User: The target is an XRE family transcriptional regulator from Bacillota, possibly a single domain: MRINMIKRRKELGLTQKDIAKKINKGRSTYASYEVGTISPSLKTSLLLKKILNSDDDIFLDTNVTQNDYKII

The starting minibinder is: SRKEKLKKLYELDFEFDIKILEMSGGNEEVLELADEVFVVFKEFTKGKISKEEFFKKLEEIKSKLSPPFAKELEKLIKKSKKILQ

Computed backbone of the complex, before any changes:
């Protein structure tokens, strides 16, 4: 699970649909980037960093630990 | 305070999104409805909709979800009522 990617998107008030449109991918494809089951291409990764105004830590695959409502 | 309540609501919606992402298996309808839930929370926290409209919209989304996902949204609704009451 890429928790920092999810966090940053929600801080910007963007839906998964919003991001998927901006990177020209399907919503389920973008959701898979957030889950961490697939990795974006270099081109898509650079777009995501620009759209989310962030650095490489959005791609860090983080474990969701303990209670479901808490973030590591 | 209202600020603390809004922070708790943000955390509840984030937790719900994590669970839905784990459960959805890429299901487009479920992911769309999760986006709709986030929009409802965002509109409420920005003061664009009332508390009554907030819960009405969440119940409408719940009615479109299959049982496992609807149950998770019901938990979110109940916790949100407790925070806002």
């Amino acid at each position: 699970m890429r928790i920092n990617m999810i966090k940053r998107r929600k801080e910007l008030g963007l839906t998964q649909k919003d991001i998927a449109k901006k990177i020209n991918k399907g919503r389920s494809t973008y959701a898979s980037y957030e889950v961490g089951t697939i990795s974006p291409s270099l081109k898509t990764s650079l777009l995501l960093k620009k759209i989310l105004n962030s650095d490489d830590d959005i791609f860090l695959d983080t474990n969701v630990t303990q209670n479901d409502y808490k973030i590591i | 305070s209202r600020k603390e309540k809004l922070k708790k609501l943000y955390e509840l919606d984030f937790e719900f999104d994590i669970k839905i992402l784990e459960m959805s298996g890429g299901n487009e309808e479920v992911l769309e409805l999760a986006d709709e839930v986030f929009v409802v929370f965002k509109e409420f926290t920005k003061g664009k909709i009332s508390k009554e409209e907030f819960f009405k919209k969440l119940e409408e989304i719940k009615s479109k979800l299959s049982p496992p996902f609807a149950k998770e949204l019901e938990k979110l609704i109940k916790k949100s009522k407790k925070i806002l009451q």

Where do they meet?

Expert: On binder helix 1, Phe14, Ile18 and Leu21 cover a nonpolar patch around target Met1, Ile3 and Ile6, while Asp13 and Asp17 form salt bridges with target Lys10. On helix 2, Glu28, Glu32 and Asp35 pair with target Arg27. Binder Asp35 also hydrogen-bonds to the backbone of target Gln16 and Lys17, and binder Phe38 and Lys42 meet the target loop containing Gly13. All structures and outcomes here are computed, not measured.

User: What does Glu32→Phe + Val39→Ala do in round 1?

Expert: Computed binding goes down. Binder Phe32 lies against target Arg27 and Ser28 but cannot keep the salt bridge. Binder position 39 only grazes target Thr15 either way. Elsewhere, binder Phe14 loses target Lys10 and binder Glu22 loses target Met1. The start remains the parent sequence, which only an improvement replaces.

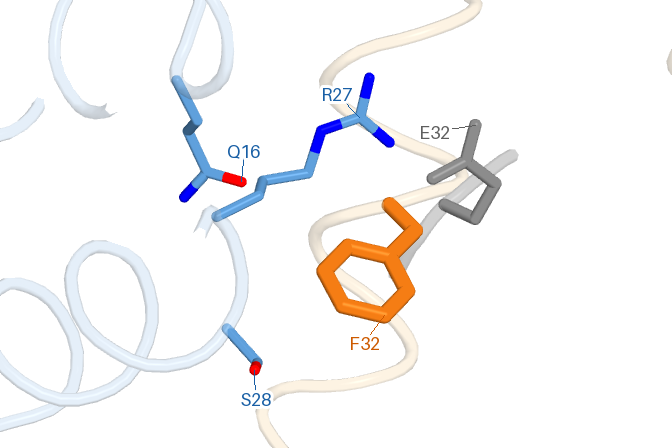
Glu32→Phe, with the old binder overlaid on the new pose, shows the old side chain in gray, the new in orange, and target Gln16, Arg27 and Ser28 in blue. Throughout, dashed lines are the polar contacts of just the one model drawn; the text goes by what most predictions agree on, which may be fewer bonds.

User: And Phe14→Arg + Glu32→Arg?

Expert: Predicted binding is about the same, so neither is kept. Binder Arg14 touches only target Lys7, where the ring also covers Ile3, Ile6 and Lys10. Binder Arg32 meets target Arg27 without a salt bridge. The contacts don't explain why these losses are tolerated.

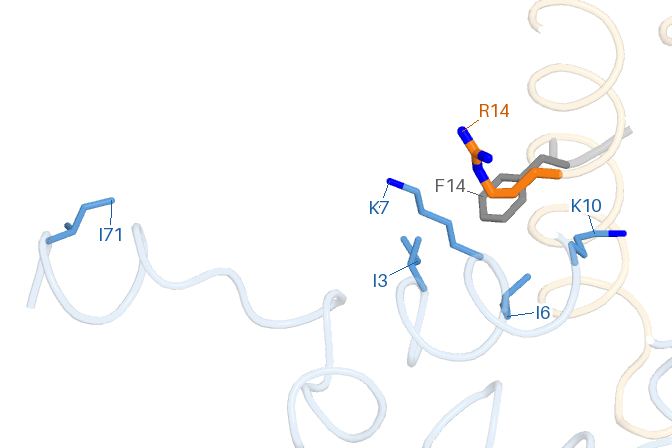
Phe14→Arg is shown with target Ile3, Ile6, Lys7 and Lys10.

User: What about Tyr10→Phe + Glu28→Asp?

Expert: The predicted effect is neutral, and the parent sequence stays. Binder Phe10 keeps contact with target Lys10 and adds Glu11. The shorter Asp28 still pairs with target Arg27 but loses the hydrogen bond to the target's Ser28 backbone.

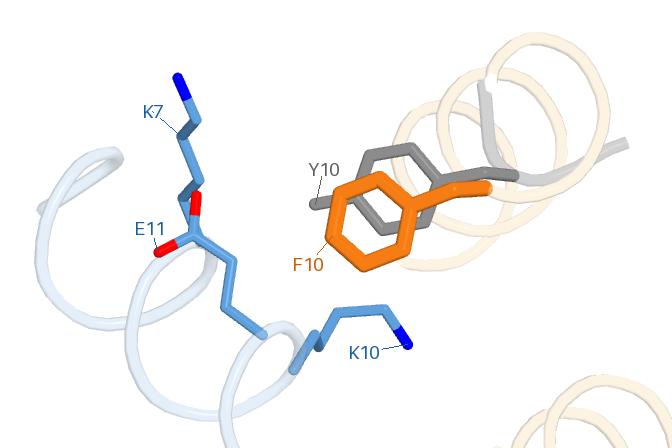
Tyr10→Phe appears beside target Lys7, Lys10 and Glu11.

User: How does Glu11→Lys + Asp35→Thr fare?

Expert: It is strongly disfavored by the calculation, with no reliable placement of the binder. In the parent sequence, Glu11 has no stable target contact, whereas Asp35 engages both target backbone and Arg27. Losing Asp35 is the likelier cause, though it isn't isolated.

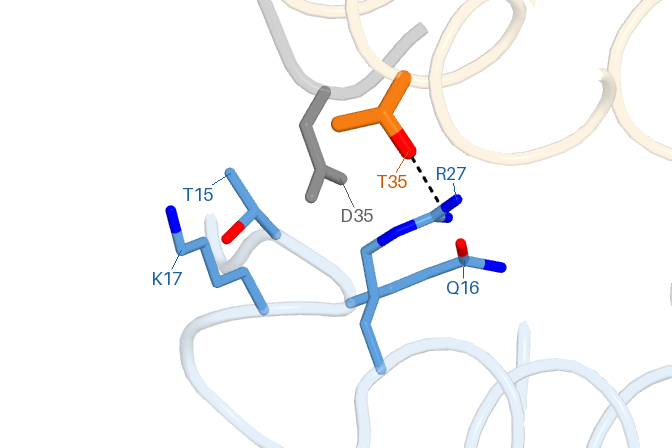
Asp35→Thr is shown with target Thr15, Gln16, Lys17 and Arg27.

User: Round 5 is Asp17→His + Glu32→Asp. What happens?

Expert: This is a poorer predicted binder. Binder His17 touches target Lys10 without the former salt bridge, while binder Asp32 still pairs with target Arg27. The lost charge pair may outweigh new helix 1 contacts with target Lys70 and Ile71.

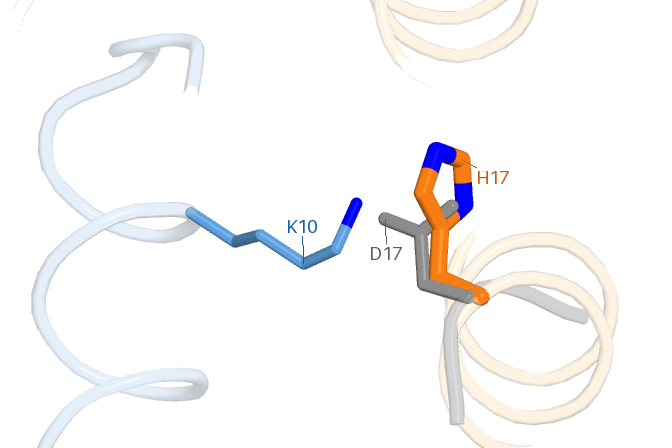
Asp17→His appears beside target Lys10.

User: And Glu22→Ala + Glu28→Asp?

Expert: Computed binding goes up, and this becomes the parent sequence. Binder Ala22 gives up most contact with target Met1. Binder Asp28 keeps the salt bridge to target Arg27 but not the bond to Ser28. These contacts don't explain the gain. Asp28 also appears in neutral round 3, which hints at a role for Ala22 without proving it.

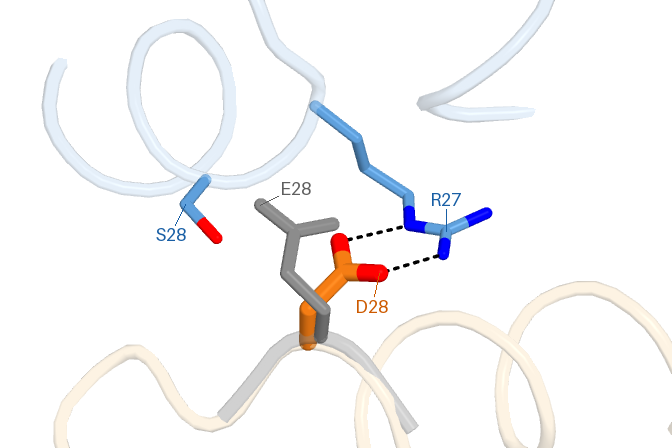
Glu28→Asp is shown with target Arg27 and Ser28.

User: What comes of Glu15→Asn + Ile18→Val?

Expert: The predicted effect is positive, and both join the parent sequence. Binder position 15, previously without a stable partner, now touches target Tyr69 and hydrogen-bonds to its backbone, a job that suits an amide. The smaller Val18 keeps target Met1 and Ile3 and trades Ile6 for Tyr69. Binder Tyr10 and Glu11 gain target Ile72, and binder Lys19 gains target Tyr69. Engaging the target's C-terminal tail plausibly supplies the benefit.

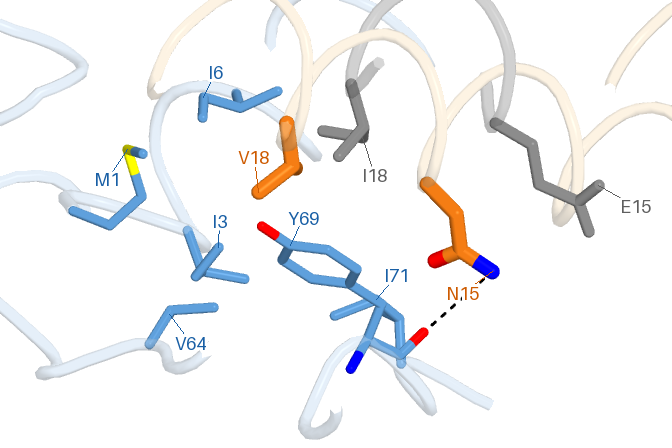
Glu15→Asn + Ile18→Val is shown with target Met1, Ile3, Ile6, Tyr69 and Ile71.

User: How about Glu32→Ile + Asp35→Asn?

Expert: Computed binding drops sharply, and no dependable complex emerges. Two acidic partners of target Arg27 disappear together. Asparagine nearly matches aspartate's shape, so charge may be what counts at binder position 35.

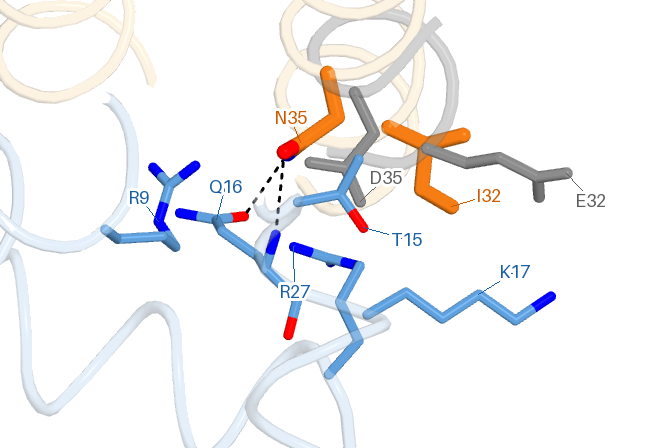
Glu32→Ile + Asp35→Asn appears with target Thr15, Gln16, Lys17 and Arg27.

User: What does Asp28→Asn + Phe38→His do in round 9?

Expert: It gives a far poorer predicted binder whose position is uncertain. One mutation neutralizes a partner of target Arg27. The other puts a smaller, polar ring where binder Phe38 rests on target Lys10, Gly13, Leu14 and Thr15. Either could contribute.

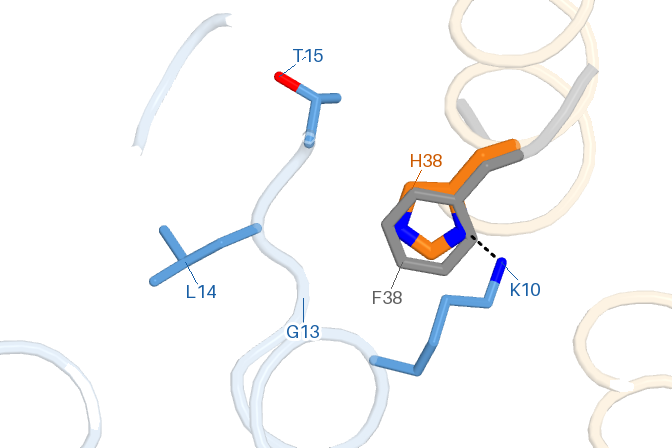
Phe38→His is shown with target Lys10, Gly13, Leu14 and Thr15.

User: And Leu21→Arg + Asp35→Ile?

Expert: The calculation strongly disfavors the pair and yields no trustworthy arrangement. Binder Leu21 sits among target Met1, Ile6, Ala31, Glu34 and Val35, a mostly nonpolar setting that probably suits arginine poorly. Isoleucine's side chain cannot replace the hydrogen bonds or salt bridge of binder Asp35.

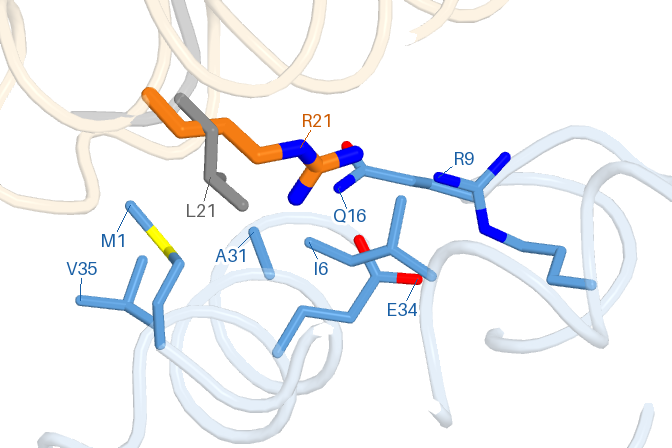
Leu21→Arg, overlaid on the earlier design's pose, is shown with target Met1, Ile6, Ala31, Glu34 and Val35.

User: What about Asp13→Tyr + Lys42→Asn?

Expert: The predicted effect is strongly negative, leaving the new contacts unresolved. Binder Tyr13 lacks the charge that pairs with target Lys10, and Asn42 may be too short to reach the target's Gly13 backbone as lysine does. Their effects can't be separated.

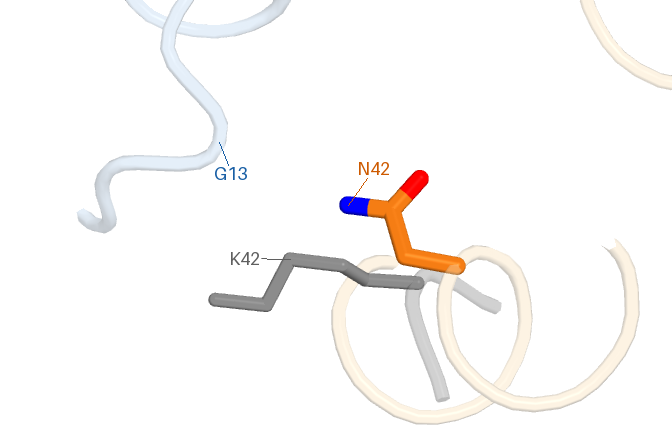
Lys42→Asn appears with target Gly13.

User: Round 12 is Lys19→Met + Phe38→Tyr. How does it compare?

Expert: Computed binding goes down. Binder Met19 still touches target Tyr69, and Tyr38 keeps the ring's contacts while adding a hydrogen bond to the target's Lys10 backbone. Binder Asn15 gains a bond to the backbone of target Ile72. However, binder Asn15 and Val18 lose target Tyr69, and binder Leu31 loses target Ser28, which may offset the new bonds.

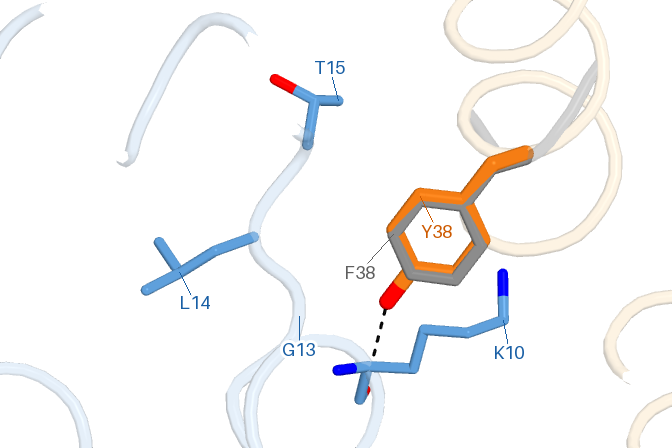
Phe38→Tyr is shown with target Lys10, Gly13, Leu14 and Thr15.

User: And Lys7→Leu + Phe38→Tyr?

Expert: This is a much poorer predicted binder. Binder position 7 goes from no stable contact to brushing target Ile72. Binder Tyr38 again bonds to target Lys10 but loses Leu14. Binder Tyr10 and Glu11 shift from target Ile72 to Ile71, and binder Val18 loses target Tyr69.

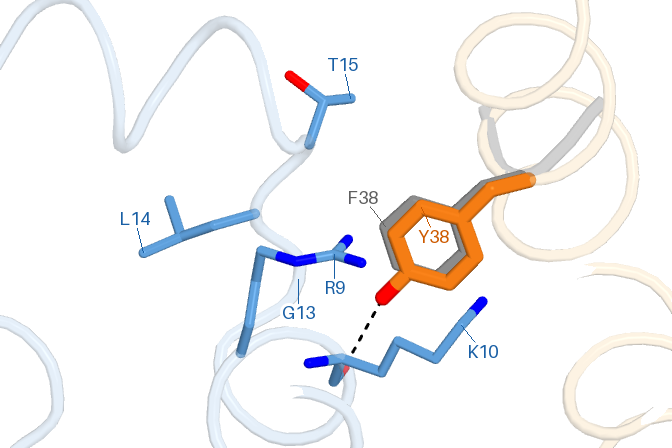
Phe38→Tyr appears with target Arg9, Lys10, Gly13, Leu14 and Thr15.

User: What happens with Asp13→Asn + Phe38→Leu?

Expert: Computed binding falls steeply. Binder Asn13 makes a hydrogen bond to target Lys10 in place of the salt bridge. Binder Leu38 retains only target Thr15, suggesting it cannot span the loop as a flat ring does. Some nonpolar contacts with target Met1 and Ile3 also vanish.

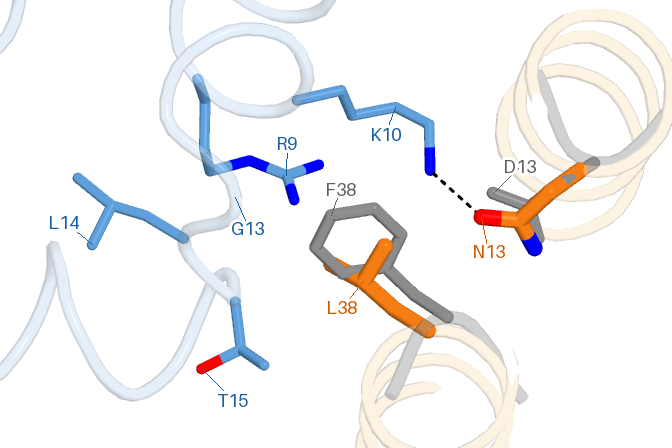
Asp13→Asn + Phe38→Leu is shown with target Lys10, Gly13, Leu14 and Thr15.

User: How about Asp28→Glu + Phe38→Tyr?

Expert: It is heavily disfavored by the calculation. Binder Glu28 exchanges the salt bridge with target Arg27 for hydrogen bonds to Ser28. Binder Tyr38 bonds to target Lys10 but loses Leu14 and Thr15, and binder Val18 and Lys19 lose target Tyr69. Every Tyr38 variant loses some contact with target Tyr69, so the added hydroxyl may shift how the binder sits.

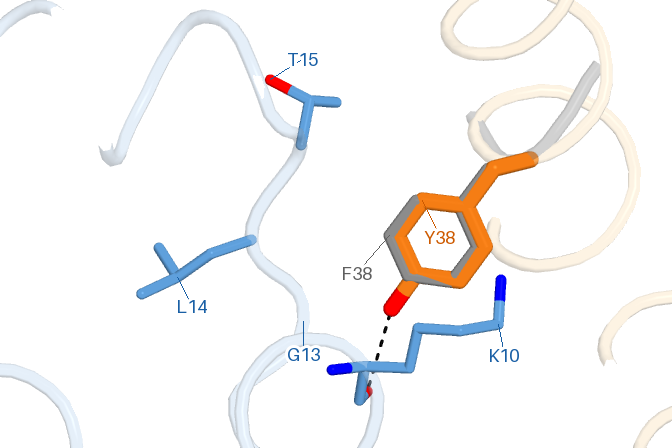
Phe38→Tyr appears beside target Lys10, Gly13, Leu14 and Thr15.

User: And Asp28→Glu + Glu32→Ala?

Expert: This is a better predicted binder, and both mutations are kept. Binder Glu28 retains the salt bridge and now also lies against target Arg27, while binder Ala32 loses its bridge and hardly reaches that residue. A longer acid at position 28 may make the one at 32 unnecessary, though neither mutation is tested alone.

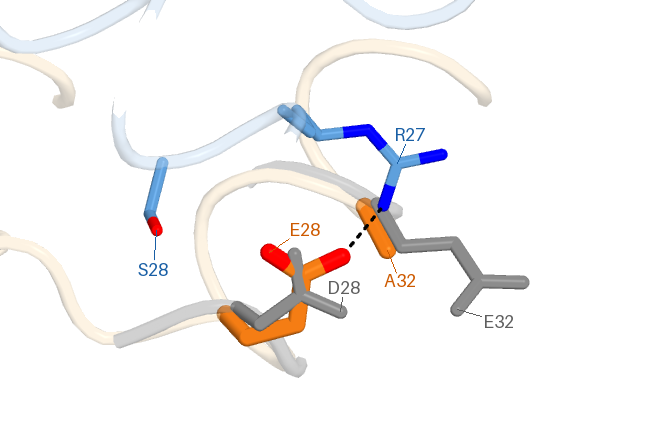
Asp28→Glu + Glu32→Ala is shown with target Arg27 and Ser28.

User: Which design is best overall?

Expert: The round 16 design, a far better predicted binder than the start: SRKEKLKKLYELDFNFDVKILAMSGGNEEVLALADEVFVVFKEFTKGKISKEEFFKKLEEIKSKLSPPFAKELEKLIKKSKKILQ

It carries Glu15→Asn + Ile18→Val + Glu22→Ala + Glu32→Ala, with position 28 back to glutamate, and its interface is confidently modelled.

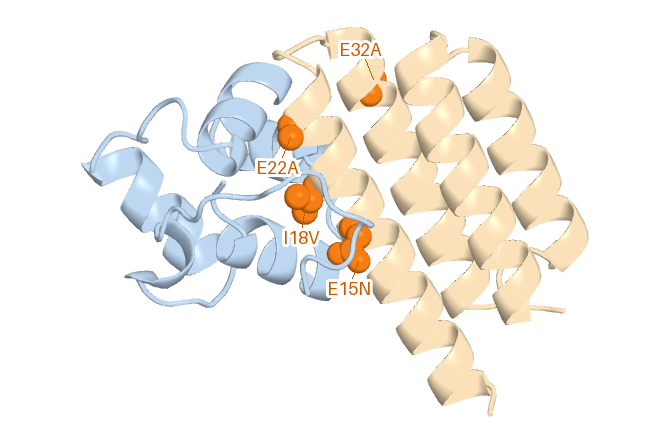
The final complex shows the target in pale blue and the binder in pale orange, with side chains that differ from the start as orange spheres.

User: What does this target want from a binder?

Expert: On helix 1, the predictions favor nonpolar side chains at 14, 18 and 21 over target Met1, Ile3 and Ile6, although one Arg14 variant is tolerated. They also favor acids at 13 and 17 for target Lys10, and Asn15 bonding to the target tail's backbone at Tyr69 and Ile71.

On helix 2, they favor Asp35 for the target's Gln16 and Lys17 backbone, joined by an acid at 28 to pair with target Arg27. Binder Leu31 covers target Ser28 and Ala31, while binder Phe38 and Lys42 hold the target's Gly13 loop. Alanine suffices at binder positions 22 and 32.

Because the mutations come in pairs, individual preferences are inferred. Still, the predictions argue against replacing binder Asp35 or Phe38, even with close relatives, neutralizing 13 or 17, putting a charge at 21, or shortening Lys42.